Biochemist: What is the target?

Structural biologist: It is a death-on-curing family toxin from a type II toxin-antitoxin system in Phycisphaerae, possibly just one domain of the protein. The site is a mostly helical surface with adjoining loops, mixing hydrophobic and charged side chains.

Biochemist: The target sequence is: MPEIVFLSPEDVIQIHRDQIEKYGGSPEVRDSGLLASAISTPESSFQGEYLHPSLPAMGAAYMFHLIQNHPFIDGNKRTGSMCALIFLNQNWAHLQVTVDQLGEMAFGIARSDLSKDQVIEIFEQHVEPYDSSDD

Our starting design, a 74-residue minibinder with two helices, is: DEDDEDEEEEILEFLIEIAEALKHYLERAIERVEKRLDSSGDEDRDRLRKLIENLERGARNLIDELEDAIERFQ

Computed backbone of the complex, before any changes:
Amino acid sequence: MPEIVFLSPEDVIQIHRDQIEKYGGSPEVRDSGLLASAISTPESSFQGEYLHPSLPAMGAAYMFHLIQNHPFIDGNKRTGSMCALIFLNQNWAHLQVTVDQLGEMAFGIARSDLSKDQVIEIFEQHVEPYDSSDD
Amino acid sequence: DEDDEDEEEEILEFLIEIAEALKHYLERAIERVEKRLDSSGDEDRDRLRKLIENLERGARNLIDELEDAIERFQ
Repeated sequence: MPEIVFLSPEDVIQIHRDQIEKYGGSPEVRDSGLLASAISTPESSFQGEYLHPSLPAMGAAYMFHLIQNHPFIDGNKRTGSMCALIFLNQNWAHLQVTVDQLGEMAFGIARSDLSKDQVIEIFEQHVEPYDSSDD
Repeated sequence: DEDDEDEEEEILEFLIEIAEALKHYLERAIERVEKRLDSSGDEDRDRLRKLIENLERGARNLIDELEDAIERFQ
């Protein structure tokens, strides 16, 4: 069984810092509990089974929860989107969407126009795995 | 109205930042795979080459779309 590489809290904080340093905004965490929850949810399990049982679902969970939980003062949409893309790439997959689809997801999540199940469905339809070299 | 204009500017910032972050990540990902190519046998080399092509294709397509969108707003 391939081992999934999840993002650490340090990874997420660095991704957020990069967004803020380049484009401005507050670097502050608004709610550290909601941040920790968003980071841990994609890897959460019950009785030895992931609650998000596929890479697309895990990627969608990063994007959804980092945006919806609003854990940072600024940069939640950008950070959530980048975390999902980086997570997928670290696990030899990529999200094949148009720029319109990416923007509509990020802003739709922020406005509560998209449910988590809807975001998962988009990821399931558009994530393309690479051929992993690890068996 | 002014809310619409703010949202469009925020979308532009979002696209720019994603494109630059993906470029950096792609460079790091390629370097990591190339190090494995240096130590690989013939069959592993072919598999790793395909993985590089897939990484380049996925990241490049998204970056190209983002750059095209940015040009349309300029």

Structural biologist: All structures and binding effects here are computed, not measured. Each variant is compared with the parent sequence, meaning the best design so far.

Biochemist: What is the predicted impact of Glu7→His with Ile11→Leu, in the binder's first helix?

Structural biologist: Predicted binding strength is essentially unaffected. Position 7 trades a salt bridge with target Arg111 for a hydrogen bond to target Glu104. Both positions still touch target Phe107, and Leu11 also reaches target Gly103. The changes may offset each other, and neither is kept.

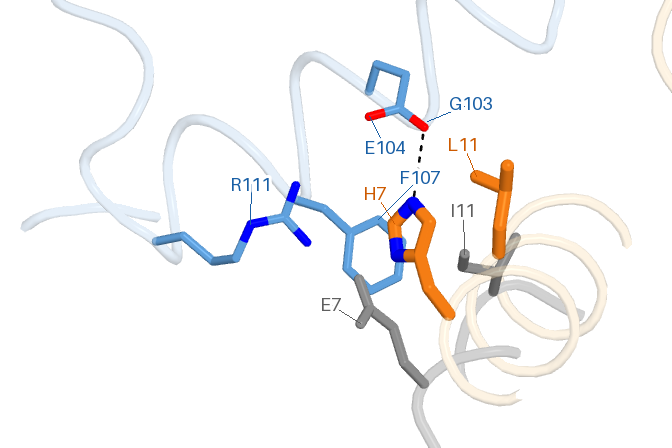
Glu7→His and Ile11→Leu near target Glu104, Phe107 and Arg111, with old side chains gray, new ones orange and target residues blue. Here and below, any dashes link polar atoms that lie close in one sampled model; the text counts only contacts that most of the models share.

Biochemist: Does Glu17→Arg, further along that helix, give better affinity?

Structural biologist: No, predicted affinity is about equal. Glu17 lies against target Tyr23 and forms a salt bridge with target Arg78. Arginine touches both but puts like charges together. That it is tolerated suggests the salt bridge contributes little.

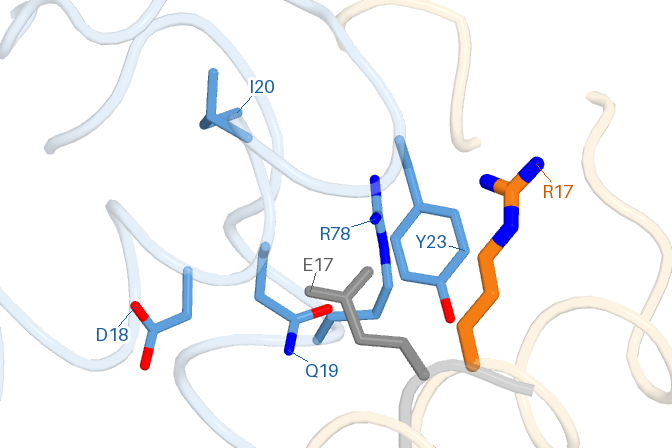
Glu17→Arg beside target Tyr23 and Arg78.

Biochemist: With Arg36→Gln, does the binder become less sticky?

Structural biologist: No, it is modelled as equally sticky. Neither side chain at this first-helix position makes a steady target contact, so removing the charge has little to disturb.

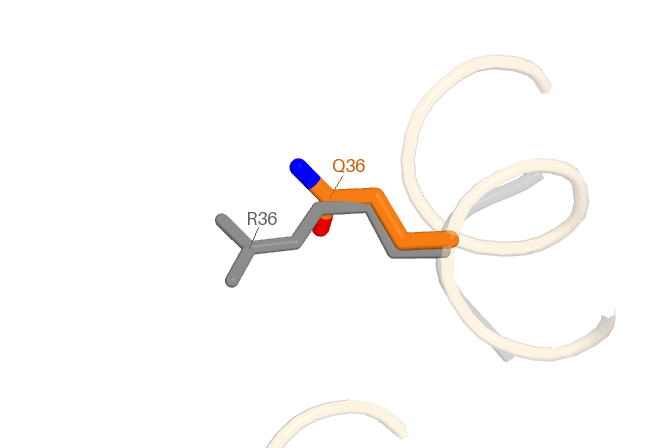
Arg36→Gln, with the old binder laid onto the new pose and no target residue close enough to be drawn.

Biochemist: Would you expect Phe14→Ile to loosen the hold?

Structural biologist: Yes, it is predicted to loosen. Phe14, in the first helix, nestles among target Lys77, Arg78, Ser81, Leu102 and Ala106. With isoleucine, no reliable bound arrangement emerges. A shorter, branched side chain probably cannot fill the space the ring occupies.

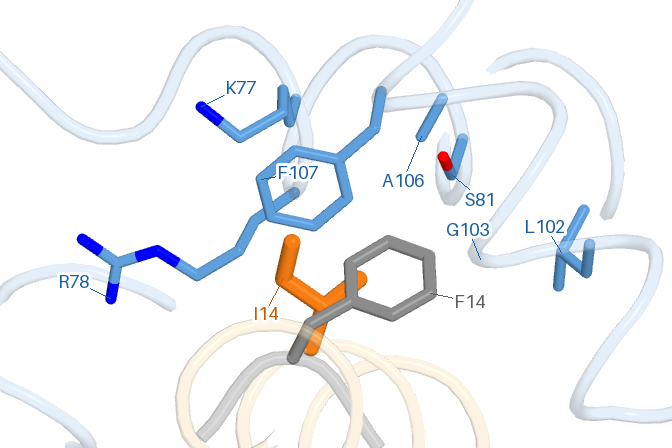
Phe14→Ile among target Lys77, Arg78, Ser81, Leu102 and Ala106.

Biochemist: Does Glu20→Trp, combined with Arg36→Gln, improve binding?

Structural biologist: No, the pair is roughly neutral in the predictions. Binder Glu20 has a salt bridge to target Lys22 and a hydrogen bond to target Tyr23, whereas tryptophan only grazes that tyrosine. Gln36 again has no steady contact. Those polar links appear dispensable, perhaps because water competes for them.

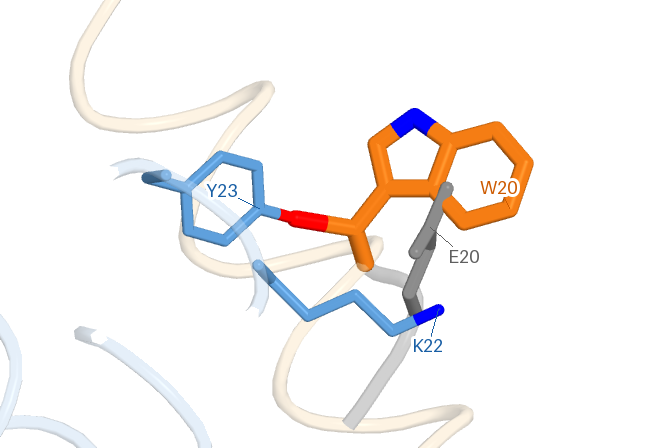
Glu20→Trp beside target Lys22 and Tyr23.

Biochemist: In the second helix, how do Glu65→Asp and Leu66→Ile together affect binding strength?

Structural biologist: The computed strength stays about the same. Glu65 rests on target Thr98 and Val99 and hydrogen-bonds to the latter's backbone, while the shorter aspartate just brushes Val99. Ile66 preserves leucine's contact with that valine. Binder Glu20 also loses its hydrogen bond to target Tyr23, so neither bond seems essential.

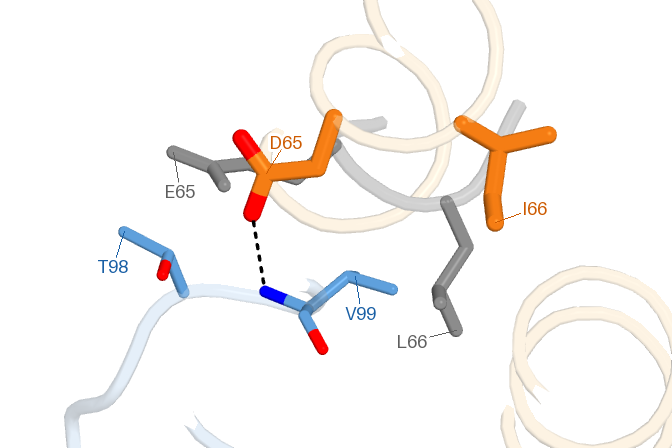
Glu65→Asp and Leu66→Ile beside target Thr98 and Val99.

Biochemist: Does Glu17→Ala give better affinity than the parent sequence has?

Structural biologist: No, the expected affinity is about equal. Alanine still touches target Tyr23 but gives up target Arg78. Like the charge reversal, this suggests the salt bridge is optional.

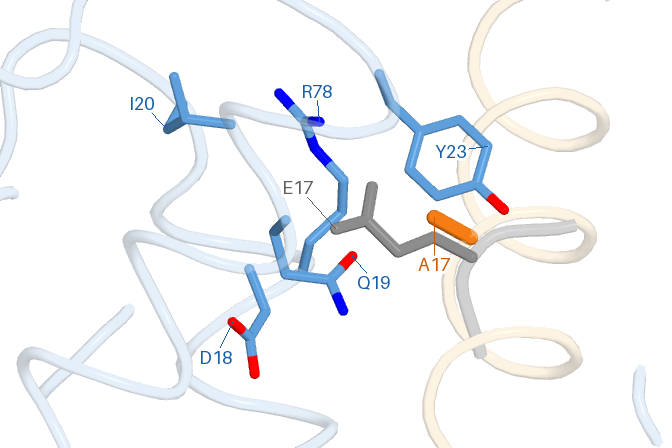
Glu17→Ala near target Tyr23 and Arg78.

Biochemist: Is the Leu66→Lys variant less sticky?

Structural biologist: No, it is predicted to be just as sticky. Leucine touches target Val99, while lysine has no steady partner. That hydrophobic contact seems to be peripheral.

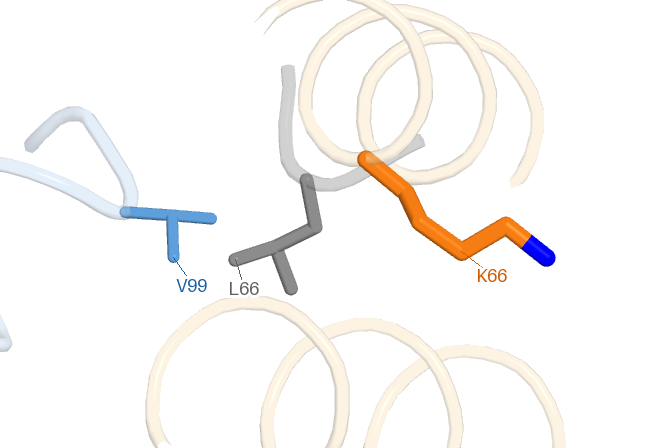
Leu66→Lys near target Val99.

Biochemist: Would Phe14→Met loosen the binder's grip?

Structural biologist: Yes, the modelled grip weakens. The ring's contacts between target Arg78, Leu102 and their neighbours give way to an uncertain placement of the binder. Methionine is flexible and hydrophobic, so its result alongside isoleucine's suggests that a broad, flat shape matters here.

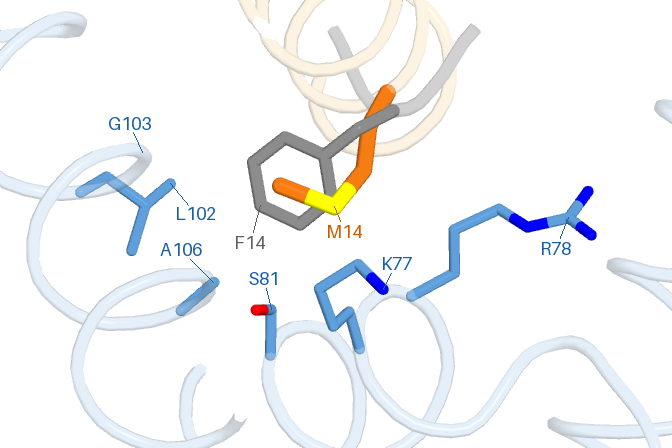
Phe14→Met among target Lys77, Arg78, Ser81, Leu102 and Ala106.

Biochemist: Does Phe14→Asp with Leu51→Lys improve binding?

Structural biologist: No, predicted binding gets worse. Charges replace both the ring and a second-helix leucine that lies against target Trp92, Tyr130 and Asp131, and no dependable complex emerges. Losing Phe14 could suffice, given the earlier variants, but the two effects cannot be separated.

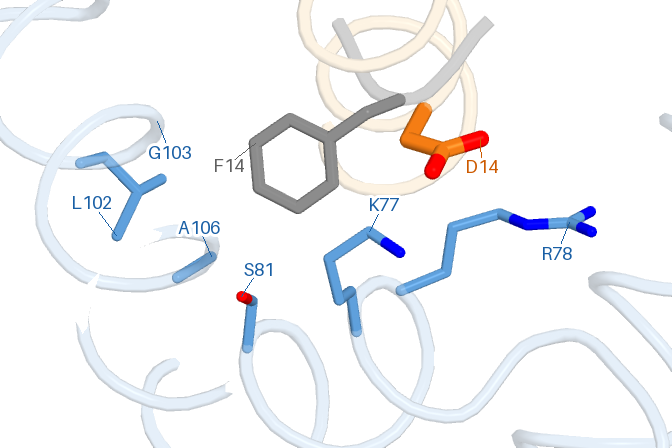
Phe14→Asp among target Lys77, Arg78, Leu102 and Ala106.

Biochemist: What do Leu22→Phe and Val33→Leu, both in the first helix, do to binding strength?

Structural biologist: Predicted strength rises greatly. Leu22 hardly reaches target Met82, but phenylalanine settles against both Met82 and Leu85. Leu33 keeps valine's contact with target Trp92. Binder Tyr25 gains a hydrogen bond to target Asn89, while binder Phe14 loses touch with target Ser81. Fuller hydrophobic packing is a plausible cause, though neither mutation can be credited alone. Both enter the parent sequence.

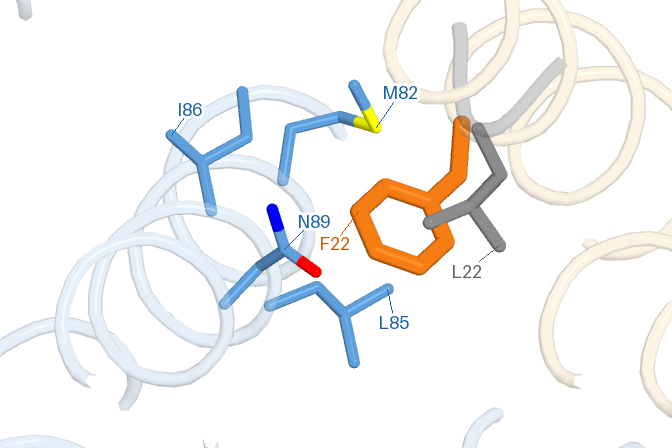
Leu22→Phe beside target Met82, Leu85, Ile86 and Asn89.

Biochemist: Does Ala59→Leu, in the second helix, give better affinity than this new parent?

Structural biologist: Yes, computed affinity is better. Neither residue steadily touches the target, so direct contacts don't explain it. Elsewhere, binder Leu15 now meets target Asp100, and binder Ile18 meets target Leu102. Leucine may adjust how the binder's helices sit together. It is carried forward.

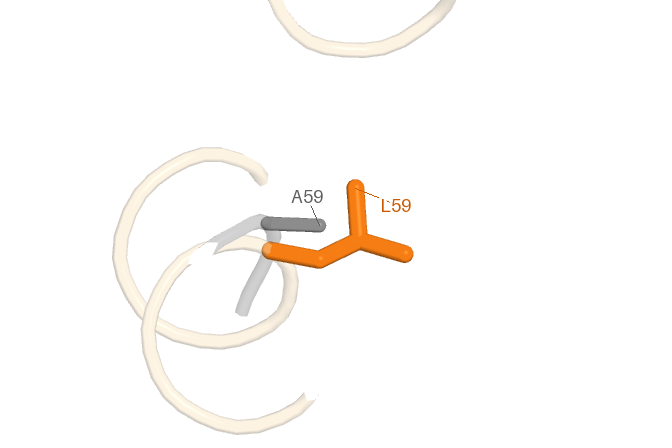
Ala59→Leu, with no target residue close enough to be drawn.

Biochemist: With Ala69→Leu, later in that helix, does the binder become less sticky?

Structural biologist: No, it is predicted to become stickier. Alanine has no steady contact, while leucine reaches target Val99, as binder Ala19 now does too. Binder Asn54 shifts its hydrogen bond from the backbone of target Tyr130 to that of Asp131. Better coverage of the hydrophobic valine probably helps, and Leu69 joins the parent sequence.

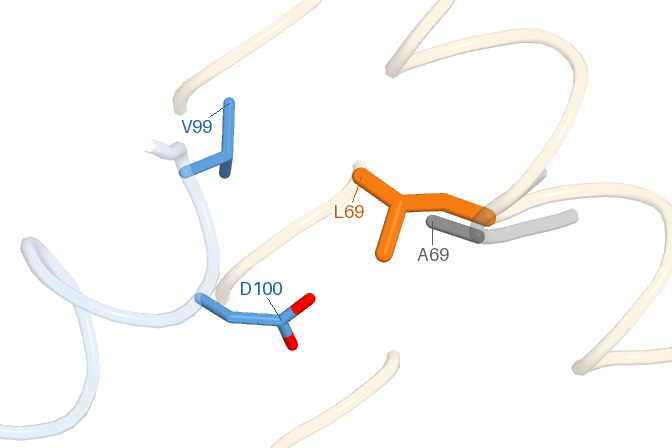
Ala69→Leu beside target Val99 and Asp100.

Biochemist: Would you expect Tyr25→Glu, in the first helix, to loosen the hold?

Structural biologist: Yes, the predicted hold loosens greatly. Tyr25 lies against target Ile86 and Asn89 and hydrogen-bonds to the asparagine. Glutamate still bonds to Asn89 but brings a charge against target Met82 and Ile86. The binder shifts, making some new contacts while losing others, including those from its Glu10 to target Phe107 and its Ile18 to target Arg78. Hydrogen bonding apparently cannot substitute for the ring on this nonpolar patch. Tyr25 stays.

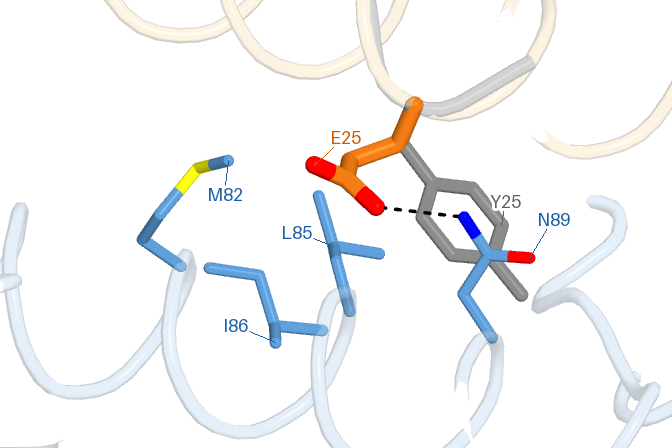
Tyr25→Glu near target Met82, Ile86 and Asn89, with the old binder laid onto the new pose.

Biochemist: Does Phe22→Val improve binding?

Structural biologist: No, modelled binding is far worse. Valine retains target Met82 but loses target Leu85, and the hydrogen bond from binder Asn54 returns to target Tyr130. This single mutation shows that position 22 matters in the predictions, probably because its bulk spans both hydrophobic residues. Phe22 stays.

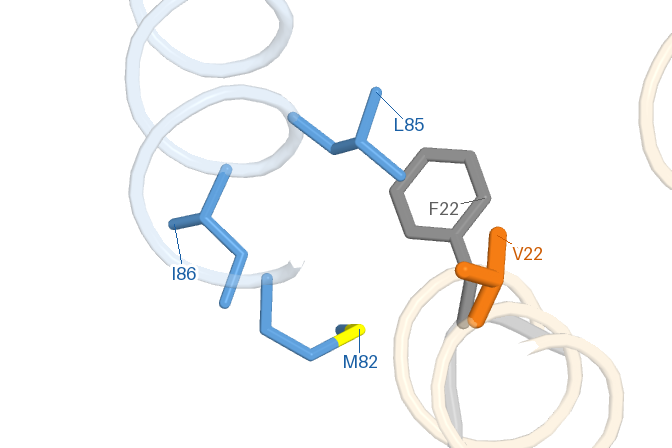
Phe22→Val beside target Met82, Leu85 and Ile86.

Biochemist: What is the impact of Leu51→Glu with Leu62→Ser, both in the second helix?

Structural biologist: Predicted binding strength decreases. Position 51 keeps target Trp92 but loses target Ser132, and position 62 gives up a faint contact with target Val99. Binder Leu55 picks up Trp92, but binder Phe14, Leu15 and Ile18 lose target Gly103, Asp100 and Leu102, respectively. Polar replacements may unsettle packing within the binder or at the interface, and either could be responsible. Both leucines stay.

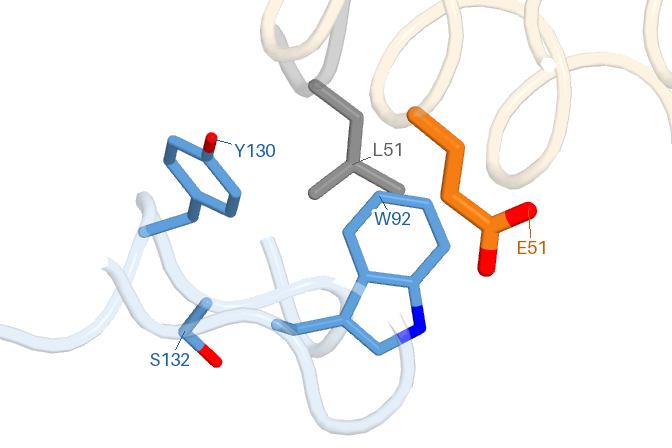
Leu51→Glu near target Trp92, Tyr130 and Ser132.

Biochemist: Does Glu17→Met give better affinity than the parent sequence has?

Structural biologist: No, predicted affinity is about equal. Methionine lies against target Tyr23 and Arg78, without the salt bridge or the backbone hydrogen bond to Tyr23. As with arginine and alanine, the position seems indifferent to side-chain chemistry, and Glu17 remains.

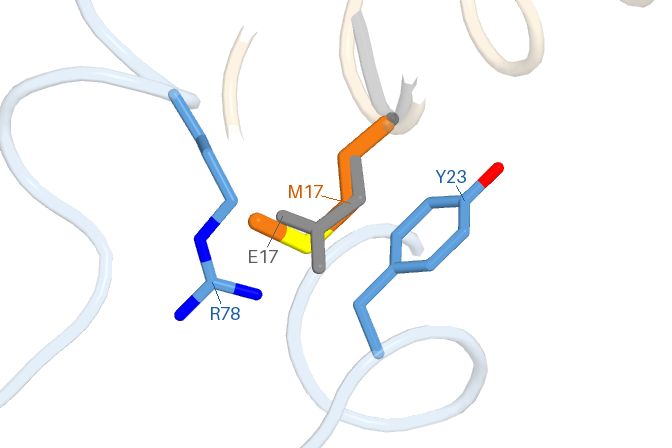
Glu17→Met beside target Tyr23 and Arg78.

Biochemist: Which design is best overall?

Structural biologist: The one carrying Leu22→Phe, Val33→Leu, Ala59→Leu and Ala69→Leu. It is predicted to bind far better than the start, with a confidently modelled interface. Its sequence is: DEDDEDEEEEILEFLIEIAEAFKHYLERAIERLEKRLDSSGDEDRDRLRKLIENLERGLRNLIDELEDLIERFQ

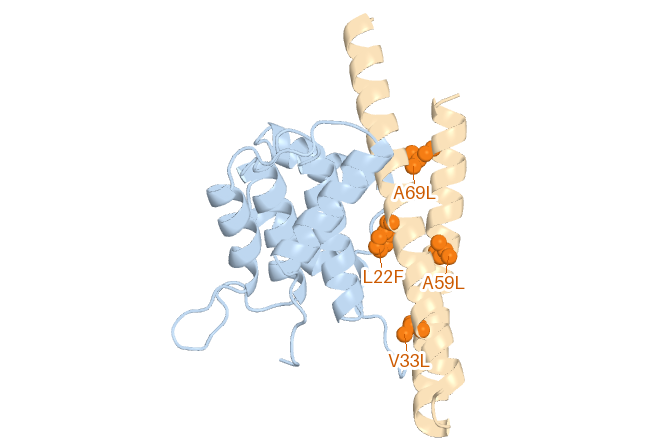
The final complex, with the target pale blue, the binder pale orange and side chains that differ from the start as orange spheres.

Biochemist: So what does this target want from a binder?

Structural biologist: The predictions favor aromatic side chains along the binder's first helix: Phe14 among target Lys77, Arg78 and Ala106, Phe22 across target Met82 and Leu85, and Tyr25 against target Ile86 and Asn89. They also favor leucine at binder position 69, covering target Val99, and at 59, away from direct contact. Binder Leu33 and Leu51 meet target Trp92, though neither one's contribution is isolated.

Binder positions 7, 11, 17, 20, 36, 65 and 66 tolerate the substitutions tried, and the salt bridges tested appear optional. The predictions argue against smaller or nonaromatic replacements at 14 and 22, an acidic residue at 25, and making 51 and 62 polar together.